# Editing an antibody Fv against an FHA domain-containing protein

The starting design was an antibody Fv that sat against an FHA domain-containing protein from Planctomycetota, mainly through CDR-H2, CDR-H3, CDR-L1 and CDR-L3. All structures and effects on binding described here were computed, not measured.

Target: MPSLTIITGSQAGTTFELASRTLSVGRDPARDMQIIDPRVSRKHAVVRLVDNRHAITPTKAKNGVLVNGREIEGEVVLSDGDEITLGQTVLRFRLETDGDATNAVHHRKVADTRARDANTLR

Starting design: VH: EVQLVESGGNLVQPGGSLRLSCEVSGFTVSDYHMSWVRQAPGQGLEWLSIIKTAGFTFYAESVKDRFTISRPDSKNTLYLQMNSLRAEDTGTYFCARINIDDSPRMDVWGQGTTVTVSS VL: DIQMTQSPSSLSASVGDRVTITCQASQDIDSYLNWYQQKPGKAPKLLIYGASNLHTGVSSKFSGSGSGTHFTLTISSLQPEDIATYYCQQAGTPILSFGGGTKVEIK

The predicted pose of the binder on its target:
């Protein structure tokens, strides 16, 4: 299962397993993926599934979203090994296949995100 | 009527395992964050774990890697699997519903179930 | 993790007194601070959420204030039914935490 893992700061090691559901990202506790970083906006970005690949889109990101060091302006499809920077926080994207995923989780993982009803804006 | 009812508390030896259940009525468990909180005899409240509506889980450092929170979709029940139990895990265990509409808060609590870890 | 320091750890006051309990967060939690009441042998009960919002069905003698790192709970007129332990709890991060509690008694 594809994942985003925080690799810097106090949240380092936190892994978010990504499913088909659109996930909100930001500093605010109501976000699906809450990033504890003063330079991250309360509603910073969204992650969603586009054509069987996960993509990230900035929403109200004052300090931007960087993918591999480049600030993005619109939706960007993530590739295995991509580093996403939000404020001072870096996340690593990993793409795992079903066959390879059987030995994947060496740290901690979040529970499978069974559908909360995603809004129609996907 | 909204209710949370914990069960599964028992006497257990150090190193043992126990699974707590929190049966939910009056709401859909997946619509809320859900949490486990414990209280050792004569002590304060200690937050243990949360499962968010999206299914992401977080744990207090004291129980990380030993405890697992879960919420199977086909059941309206929250679980806490506790492994490698220690004497300091003795206490009353509460489940709580976290309302997320505005500011997250534990707006509904169960009555608690008692876990005793001793030889 | 955010440490919550609650003061005082216990207090004793007369019926009718105004009581103030404080809670200090080790880092900025905006207004994501809740207050709970727990009577002996009972589950905790939500009083105040988001620093200052009164939970449905809770007496207006309870009020909360603060933001950032410093928060207060006020009981406007202490009565015997308010004998309890009061806890603050931050919800500003995915890792939650409670204050140590304030035991309130009548003189």
């Amino acid at each position: 299962m594809p994942s985003l893992t925080i690799i810097t700061g106090s949240q380092a090691g936190t892994t978010f397993e990504l499913a088909s559901r659109t996930l909100s990202v930001g500093r605010d506790p109501a976000r699906d993926m809450q990033i504890i970083d003063p330079r991250v906006s309360r509603k910073h970005a969204v992650v969603r599934l586009v054509d069987n690949r996960h993509a990230i889109t900035p929403t109200k990101a004052k300090n931007g979203v960087l993918v591999n060091g480049r600030e993005i302006e619109g939706e960007v499809v993530l590739s295995d090994g991509d580093e996403i920077t939000l404020g001072q926080t870096v996340l690593r994207f990993r793409l795992e296949t079903d066959g390879d995923a059987t030995n994947a989780v060496h740290h901690r993982k979040v529970a499978d995100t069974r559908a909360r009803d995603a809004n129609t804006l996907r | 009527e909204v209710q949370l009812v914990e069960s599964g508390g028992n006497l257990v030896q150090p190193g043992g395992s126990l699974r707590l259940s929190c049966e939910v009525s009056g709401f859909t468990v997946s619509d809320y964050h859900m949490s486990w909180v414990r209280q050792a005899p004569g002590q304060g409240l200690e937050w243990l774990s949360i499962i968010k509506t999206a299914g992401f889980t977080f744990y207090a450092e004291s129980v990380k890697d030993r405890f697992t929170i879960s919420r199977p979709d086909s059941k309206n029940t929250l679980y806490l699997q506790m492994n490698s139990l220690r004497a300091e895990d003795t206490g009353t265990y509460f489940c709580a519903r976290i309302n997320i509409d505005d500011s997250p808060r534990m707006d509904v609590w169960g009555q608690g179930t008692t876990v005793t870890v001793s030889s | 993790d955010i440490q919550m320091t609650q003061s005082p750890s216990s207090l004793s006051a007369s019926v009718g007194d105004r009581v103030t309990i404080t809670c200090q967060a080790s880092q900025d939690i905006d207004s994501y601070l809740n207050w709970y009441q727990q009577k002996p042998g009972k589950a905790p009960k939500l009083l105040i959420y988001g620093a200052s919002n009164l939970h449905t069905g809770v007496s207006s003698k309870f009020s909360g204030s603060g933001s950032g790192t410093h928060f207060t709970l006020t009981i406007s007129s202490l009565q015997p039914e308010d004998i309890a332990t009061y806890y603050c709890q931050q919800a500003g991060t995915p890792i939650l935490s409670f204050g140590g509690g304030t035991k309130v008694e009548i003189k």

Numbering runs sequentially along each chain; binder residues are marked VH or VL, and unmarked residues belong to the target. In CDR-H2, VH F56 lay in a largely hydrophobic patch formed by F16, L23, D32, M33 and V110. Beside it, VH A54 rested against D32 and VH K52 hydrogen-bonded to the backbone of R31. P29 was flanked by VH P104 and VL Y32, the latter also hydrogen-bonding to D28 and R42. In CDR-L3, the backbone of VL G92 hydrogen-bonded to Q34, VL T93 met I36, and VL P94 touched both. The framework added a salt bridge from VH D73 to R114.

Each variant was made from, and compared with, the best design so far, called the template.

1. VH A54V/F58Q ranked far worse than the starting template. The alanine had rested against D32, while the phenylalanine had only grazed T14, F16 and R108. The variant could not be placed reliably on the target. A branched valine may have crowded D32, but the two edits were not separated.

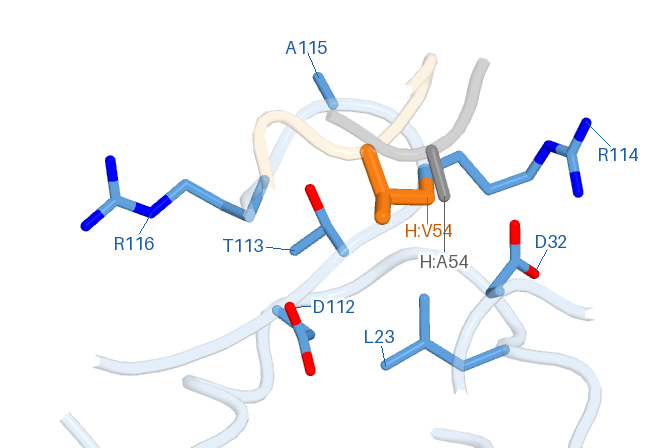
VH A54V near target L23, D32 and R114, with the old side chain gray, the new one orange and target residues blue. Each close-up shows one of several predicted models, with close polar atoms joined by dashes; only those that persist from model to model count as bonds in the text.

2. With VH F56G, predicted affinity decreased sharply. Glycine removed the whole ring that had lain against F16, L23 and M33, and no dependable binding geometry remained. Burial of that ring probably anchored the interface, although the added backbone flexibility could also have mattered.

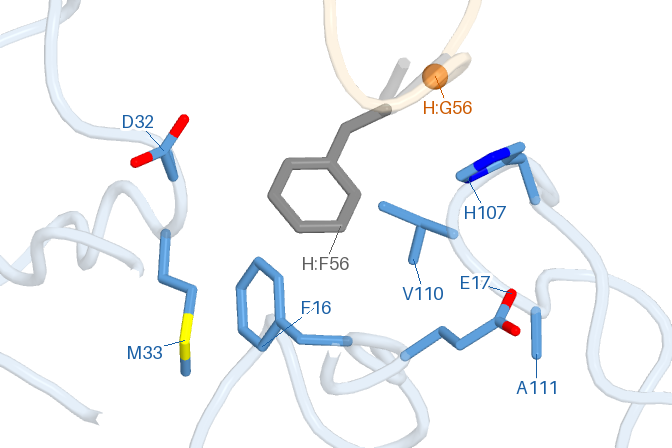
VH F56G with target F16, D32, M33 and V110.

3. VH F56S was predicted to be very harmful, and the complex was again poorly defined. Serine is less flexible than glycine, yet is too small and polar to cover the hydrophobic patch. That pointed to the missing ring as the common cause.

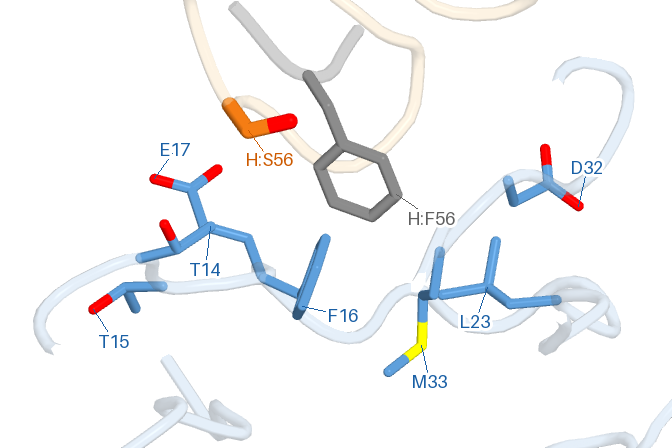
VH F56S with target F16, L23, D32 and M33.

4. VH I51K ranked worse. Neither side chain made a consistent target contact, though the Fv shifted and VH F56 gained a contact with E17. The contacts did not explain the loss; a charge in place of a hydrophobic residue may have disturbed the base of CDR-H2.

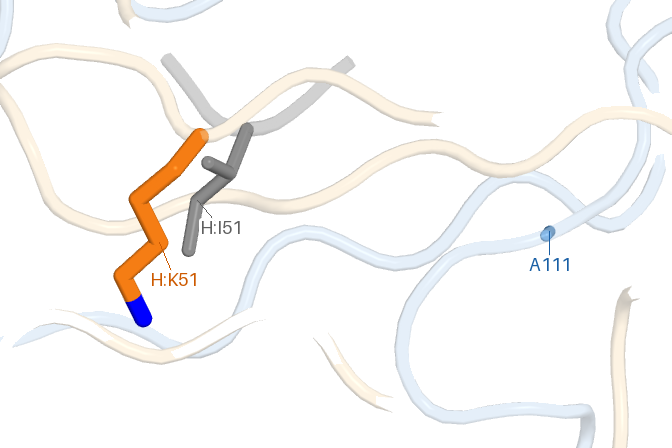
VH I51K with target A111.

5. VH Y32W/G55S was predicted to be harmless, ranking about level with the template. The binding geometry moved, but neither position engaged the target consistently before or after. The starting design remained the template.

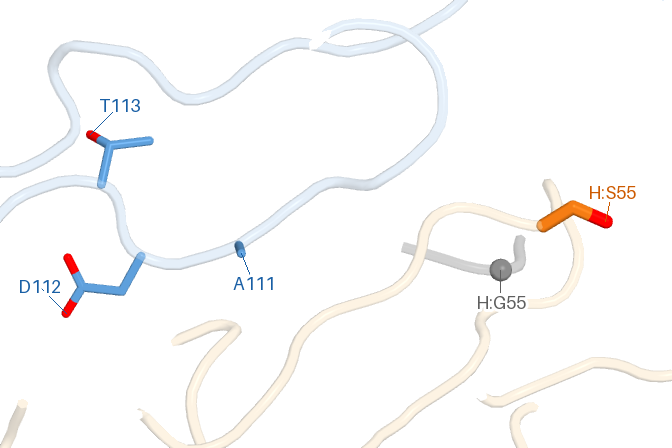
VH G55S with target A111, D112 and T113.

6. For VH G55N/VL G92D, the predicted effect was strongly negative. VL G92 had supplied a backbone hydrogen bond to Q34, whereas VH G55 had no regular partner. The variant gave no trustworthy arrangement to inspect, so the cause, and which edit carried it, stayed open.

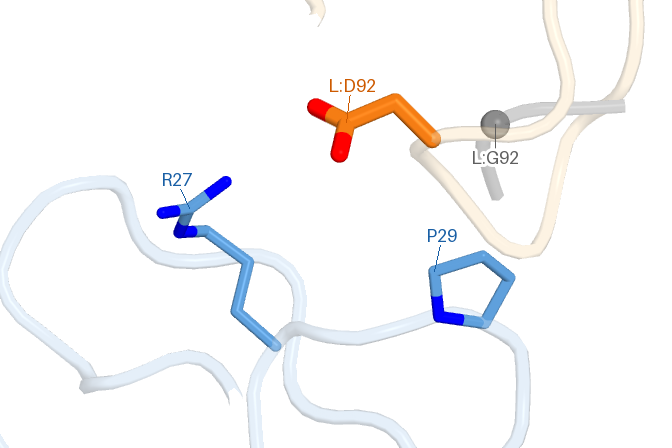
VL G92D with target R27 and P29.

7. VH H33W/VL G92Y ranked better. The tryptophan reached A30, where the histidine had made no lasting contact. The tyrosine kept the backbone hydrogen bond to Q34 and added packing against I36, while the Fv shifted and VL P94 eased away from Q34. Both rings plausibly buried more nonpolar surface, though neither could be credited alone. Both edits were carried forward in the new template.

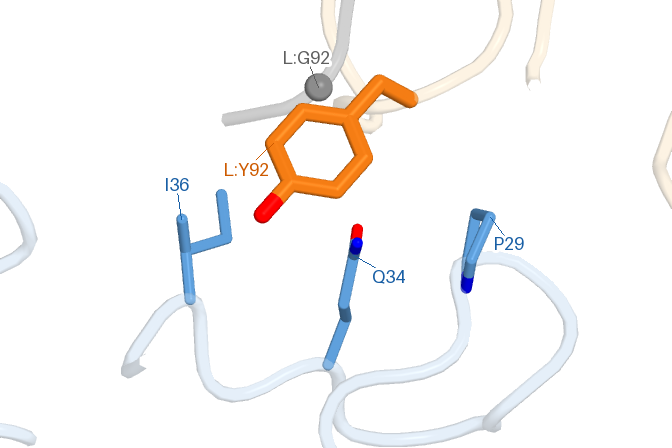
VL G92Y with target P29, Q34 and I36.

8. Predicted affinity decreased greatly with VL Y32G. The tyrosine had hydrogen-bonded to D28 and leaned against P29, and glycine did neither. VL Y92 also moved from I36 onto P29. The ring and its hydroxyl seemed well suited to this pairing of a proline with an aspartate.

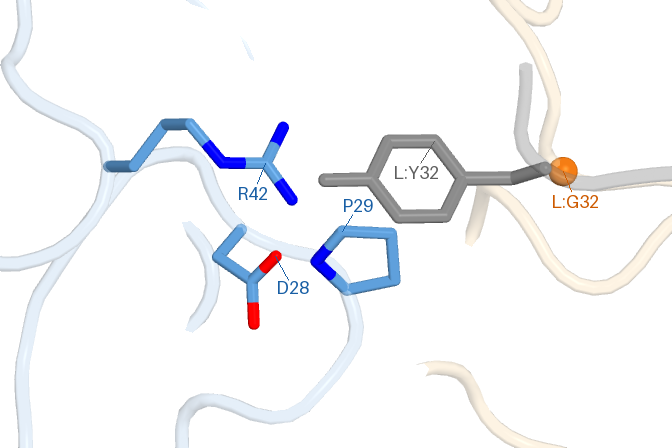
VL Y32G with target D28, P29 and R42.

9. VH G55D/I100Y was predicted to be harmful. The aspartate found no regular partner, and the tyrosine only brushed A30, as the isoleucine had. In the shifted complex, VH T53 gained a hydrogen bond to D32 and VH F56 reached E17, but VH A54 lost its contact with D32. Negative charge may be unwelcome in a loop facing these acidic residues, although that edit was not isolated.

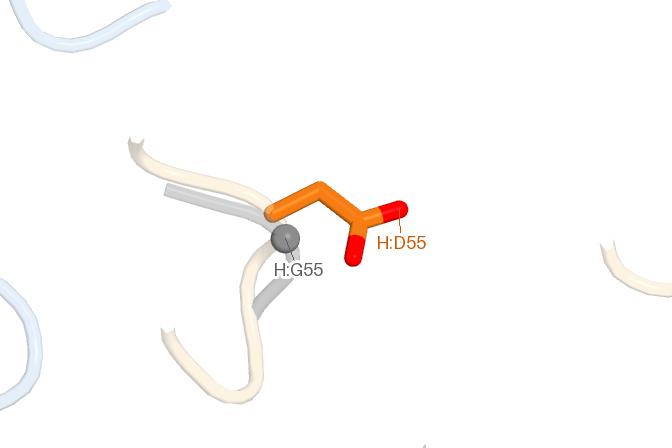
VH G55D, with no target residue close enough to be drawn.

10. VH A54S/P104V ranked far worse. The serine still met D32, and the valine kept P29 and added A30, but VH F56 lost M33 as the Fv moved. Either a more polar residue near the hydrophobic patch or the loss of proline's rigidity in CDR-H3 could have unseated the ring.

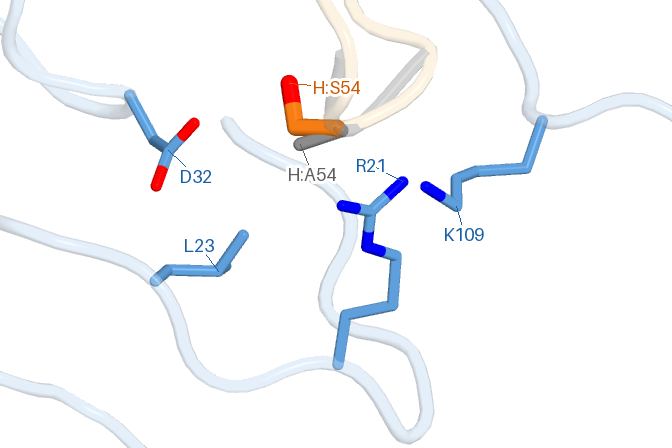
VH A54S with target R21, L23, D32 and K109, the old binder overlaid on the new pose.

11. The predicted effect of VH T57S/VL Y32V was negative. The threonine had only skimmed D117, whereas the serine formed hydrogen bonds to the backbones of K109 and V110. The valine retained P29 but could not bond to D28, and VL Y92 lost I36. The losses in VL apparently outweighed any gain in VH.

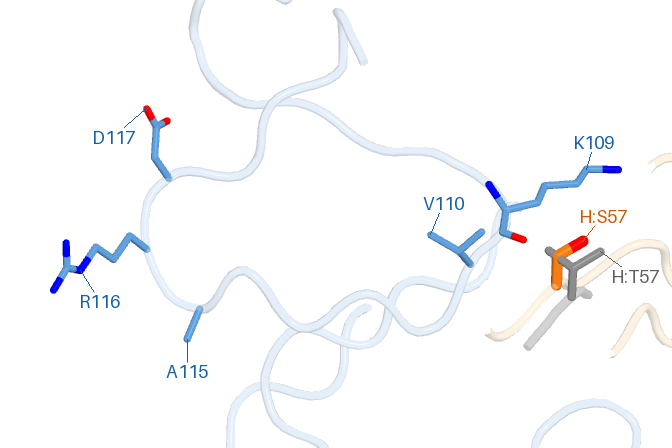
VH T57S with target K109, V110 and D117.

12. VH G55D/VL Y92M ranked worse. The aspartate again made no consistent contact. Methionine preserved the backbone hydrogen bond to Q34, which needs no particular side chain, but gave up the packing against I36. That loss, the added charge, or both may have been responsible.

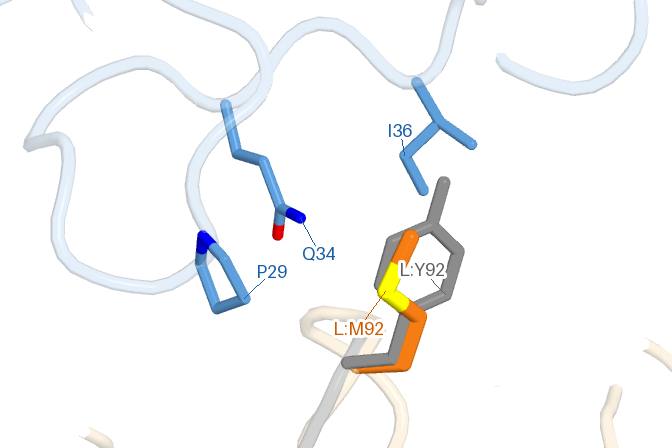
VL Y92M with target P29, Q34 and I36.

13. VL Y92W/P94L was predicted to be severely harmful. The tyrosine had engaged Q34 and I36, with the proline just at the edge of Q34; afterwards no reliable complex emerged. A larger ring and a less constrained backbone may have reshaped CDR-L3, but their effects could not be told apart.

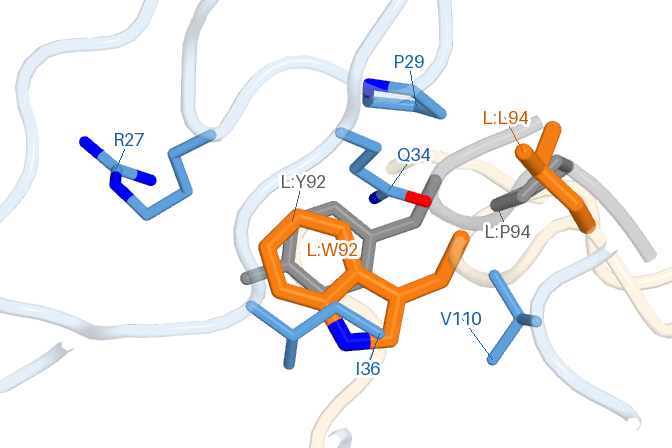
VL Y92W/P94L with target P29, Q34 and I36.

14. VL D30N left predicted affinity essentially unchanged. A marginal contact with R27 disappeared, and in the shifted complex the backbone of VH A54 bonded to N103 while VH F58 met V105. These exchanges brought no clear advantage, and the edit was not kept.

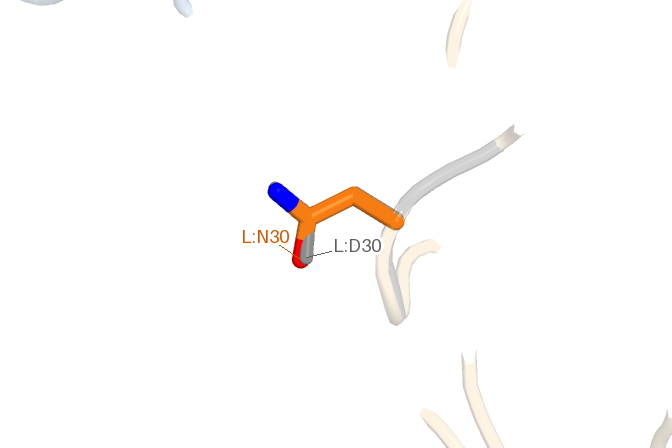
VL D30N, the old binder overlaid on the new pose, with no target residue near enough to show.

15. With VH D102K, predicted affinity increased. The aspartate had been in glancing contact with D28, while the lysine had no consistent partner in the shifted complex. Relief of repulsion between two carboxylates was therefore a likelier explanation than a new salt bridge. The edit joined the template.

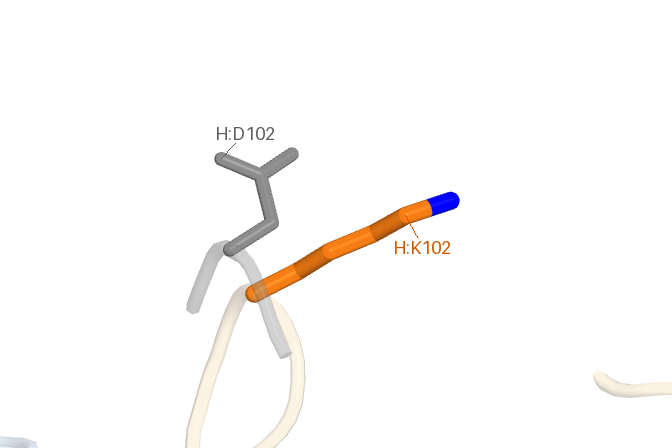
VH D102K, with no target residue within drawing range.

16. VH F56Y/VL Y32L ranked far worse than the updated template. The new tyrosine kept F16 and D32 and hydrogen-bonded to the backbone of E17, but lost L23 and M33. The leucine held P29 without bonding to D28. A salt bridge appeared between VL D30 and R27, yet it seemingly could not make up for the losses at both sites.

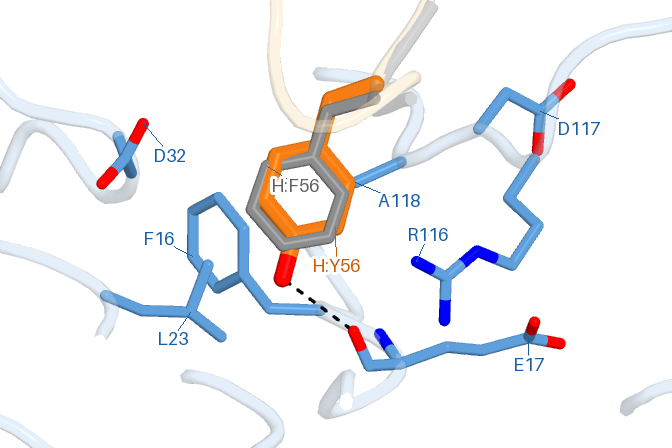
VH F56Y with target F16, E17, L23 and D32.

17. VH A54Y had a strongly negative predicted effect. The tyrosine touched R21 and L23 as well as the alanine's partner, D32. However, the Fv shifted, VH K52 lost its bond to the R31 backbone, and VH F56 came off M33. The bulky ring appeared to gain its contacts at its neighbours' expense.

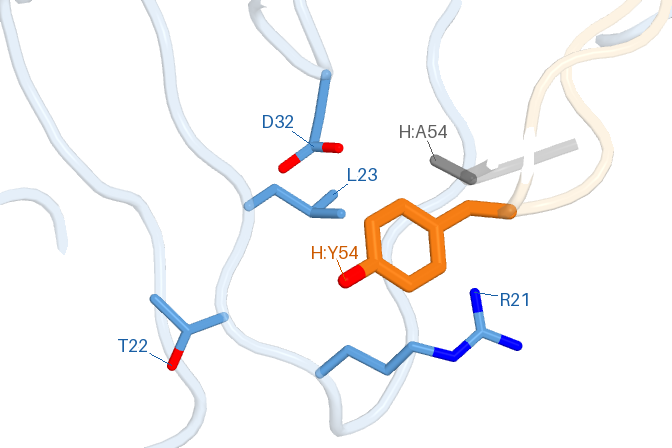
VH A54Y with target R21, T22, L23 and D32.

The best design was variant 15, carrying VH H33W/D102K and VL G92Y. It ranked far better than the start, and its interface was predicted with moderate confidence.

Final design: VH: EVQLVESGGNLVQPGGSLRLSCEVSGFTVSDYWMSWVRQAPGQGLEWLSIIKTAGFTFYAESVKDRFTISRPDSKNTLYLQMNSLRAEDTGTYFCARINIDKSPRMDVWGQGTTVTVSS VL: DIQMTQSPSSLSASVGDRVTITCQASQDIDSYLNWYQQKPGKAPKLLIYGASNLHTGVSSKFSGSGSGTHFTLTISSLQPEDIATYYCQQAYTPILSFGGGTKVEIK

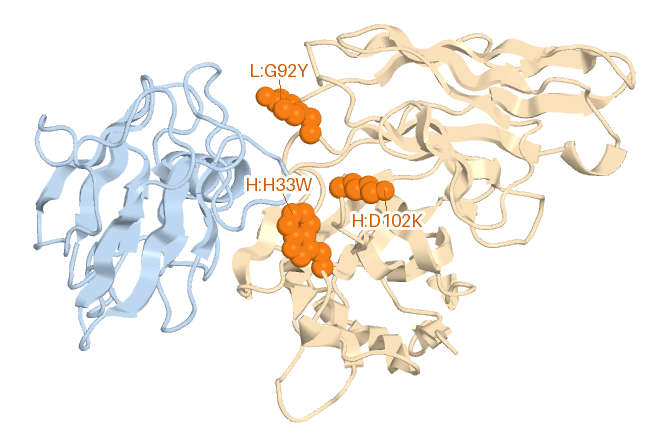
The final complex, with the target pale blue, the binder pale orange and side chains that differ from the start as orange spheres.

Against this target, the predictions favored two aromatic anchors: phenylalanine at VH 56 for the F16, L23 and M33 patch, and tyrosine at VL 32 to cover P29 while hydrogen-bonding to D28. Around them, the best design kept VH K52 on the R31 backbone, a small alanine at VH 54 against D32, and VH P104 against P29. Tryptophan at VH 33 over A30 and tyrosine at VL 92 over I36 were favored as a pair, and lysine was preferred to aspartate at VH 102, where the acid had approached D28.

The predictions disfavored stripping either anchor of its ring or putting a bulky residue at VH 54. Variants that added aspartate at VH 55 or VL 92, or replaced VH P104 or VL P94, also ranked lower, though always alongside another edit. New contacts did not lift the ranking when the hold on M33 or D28 was lost.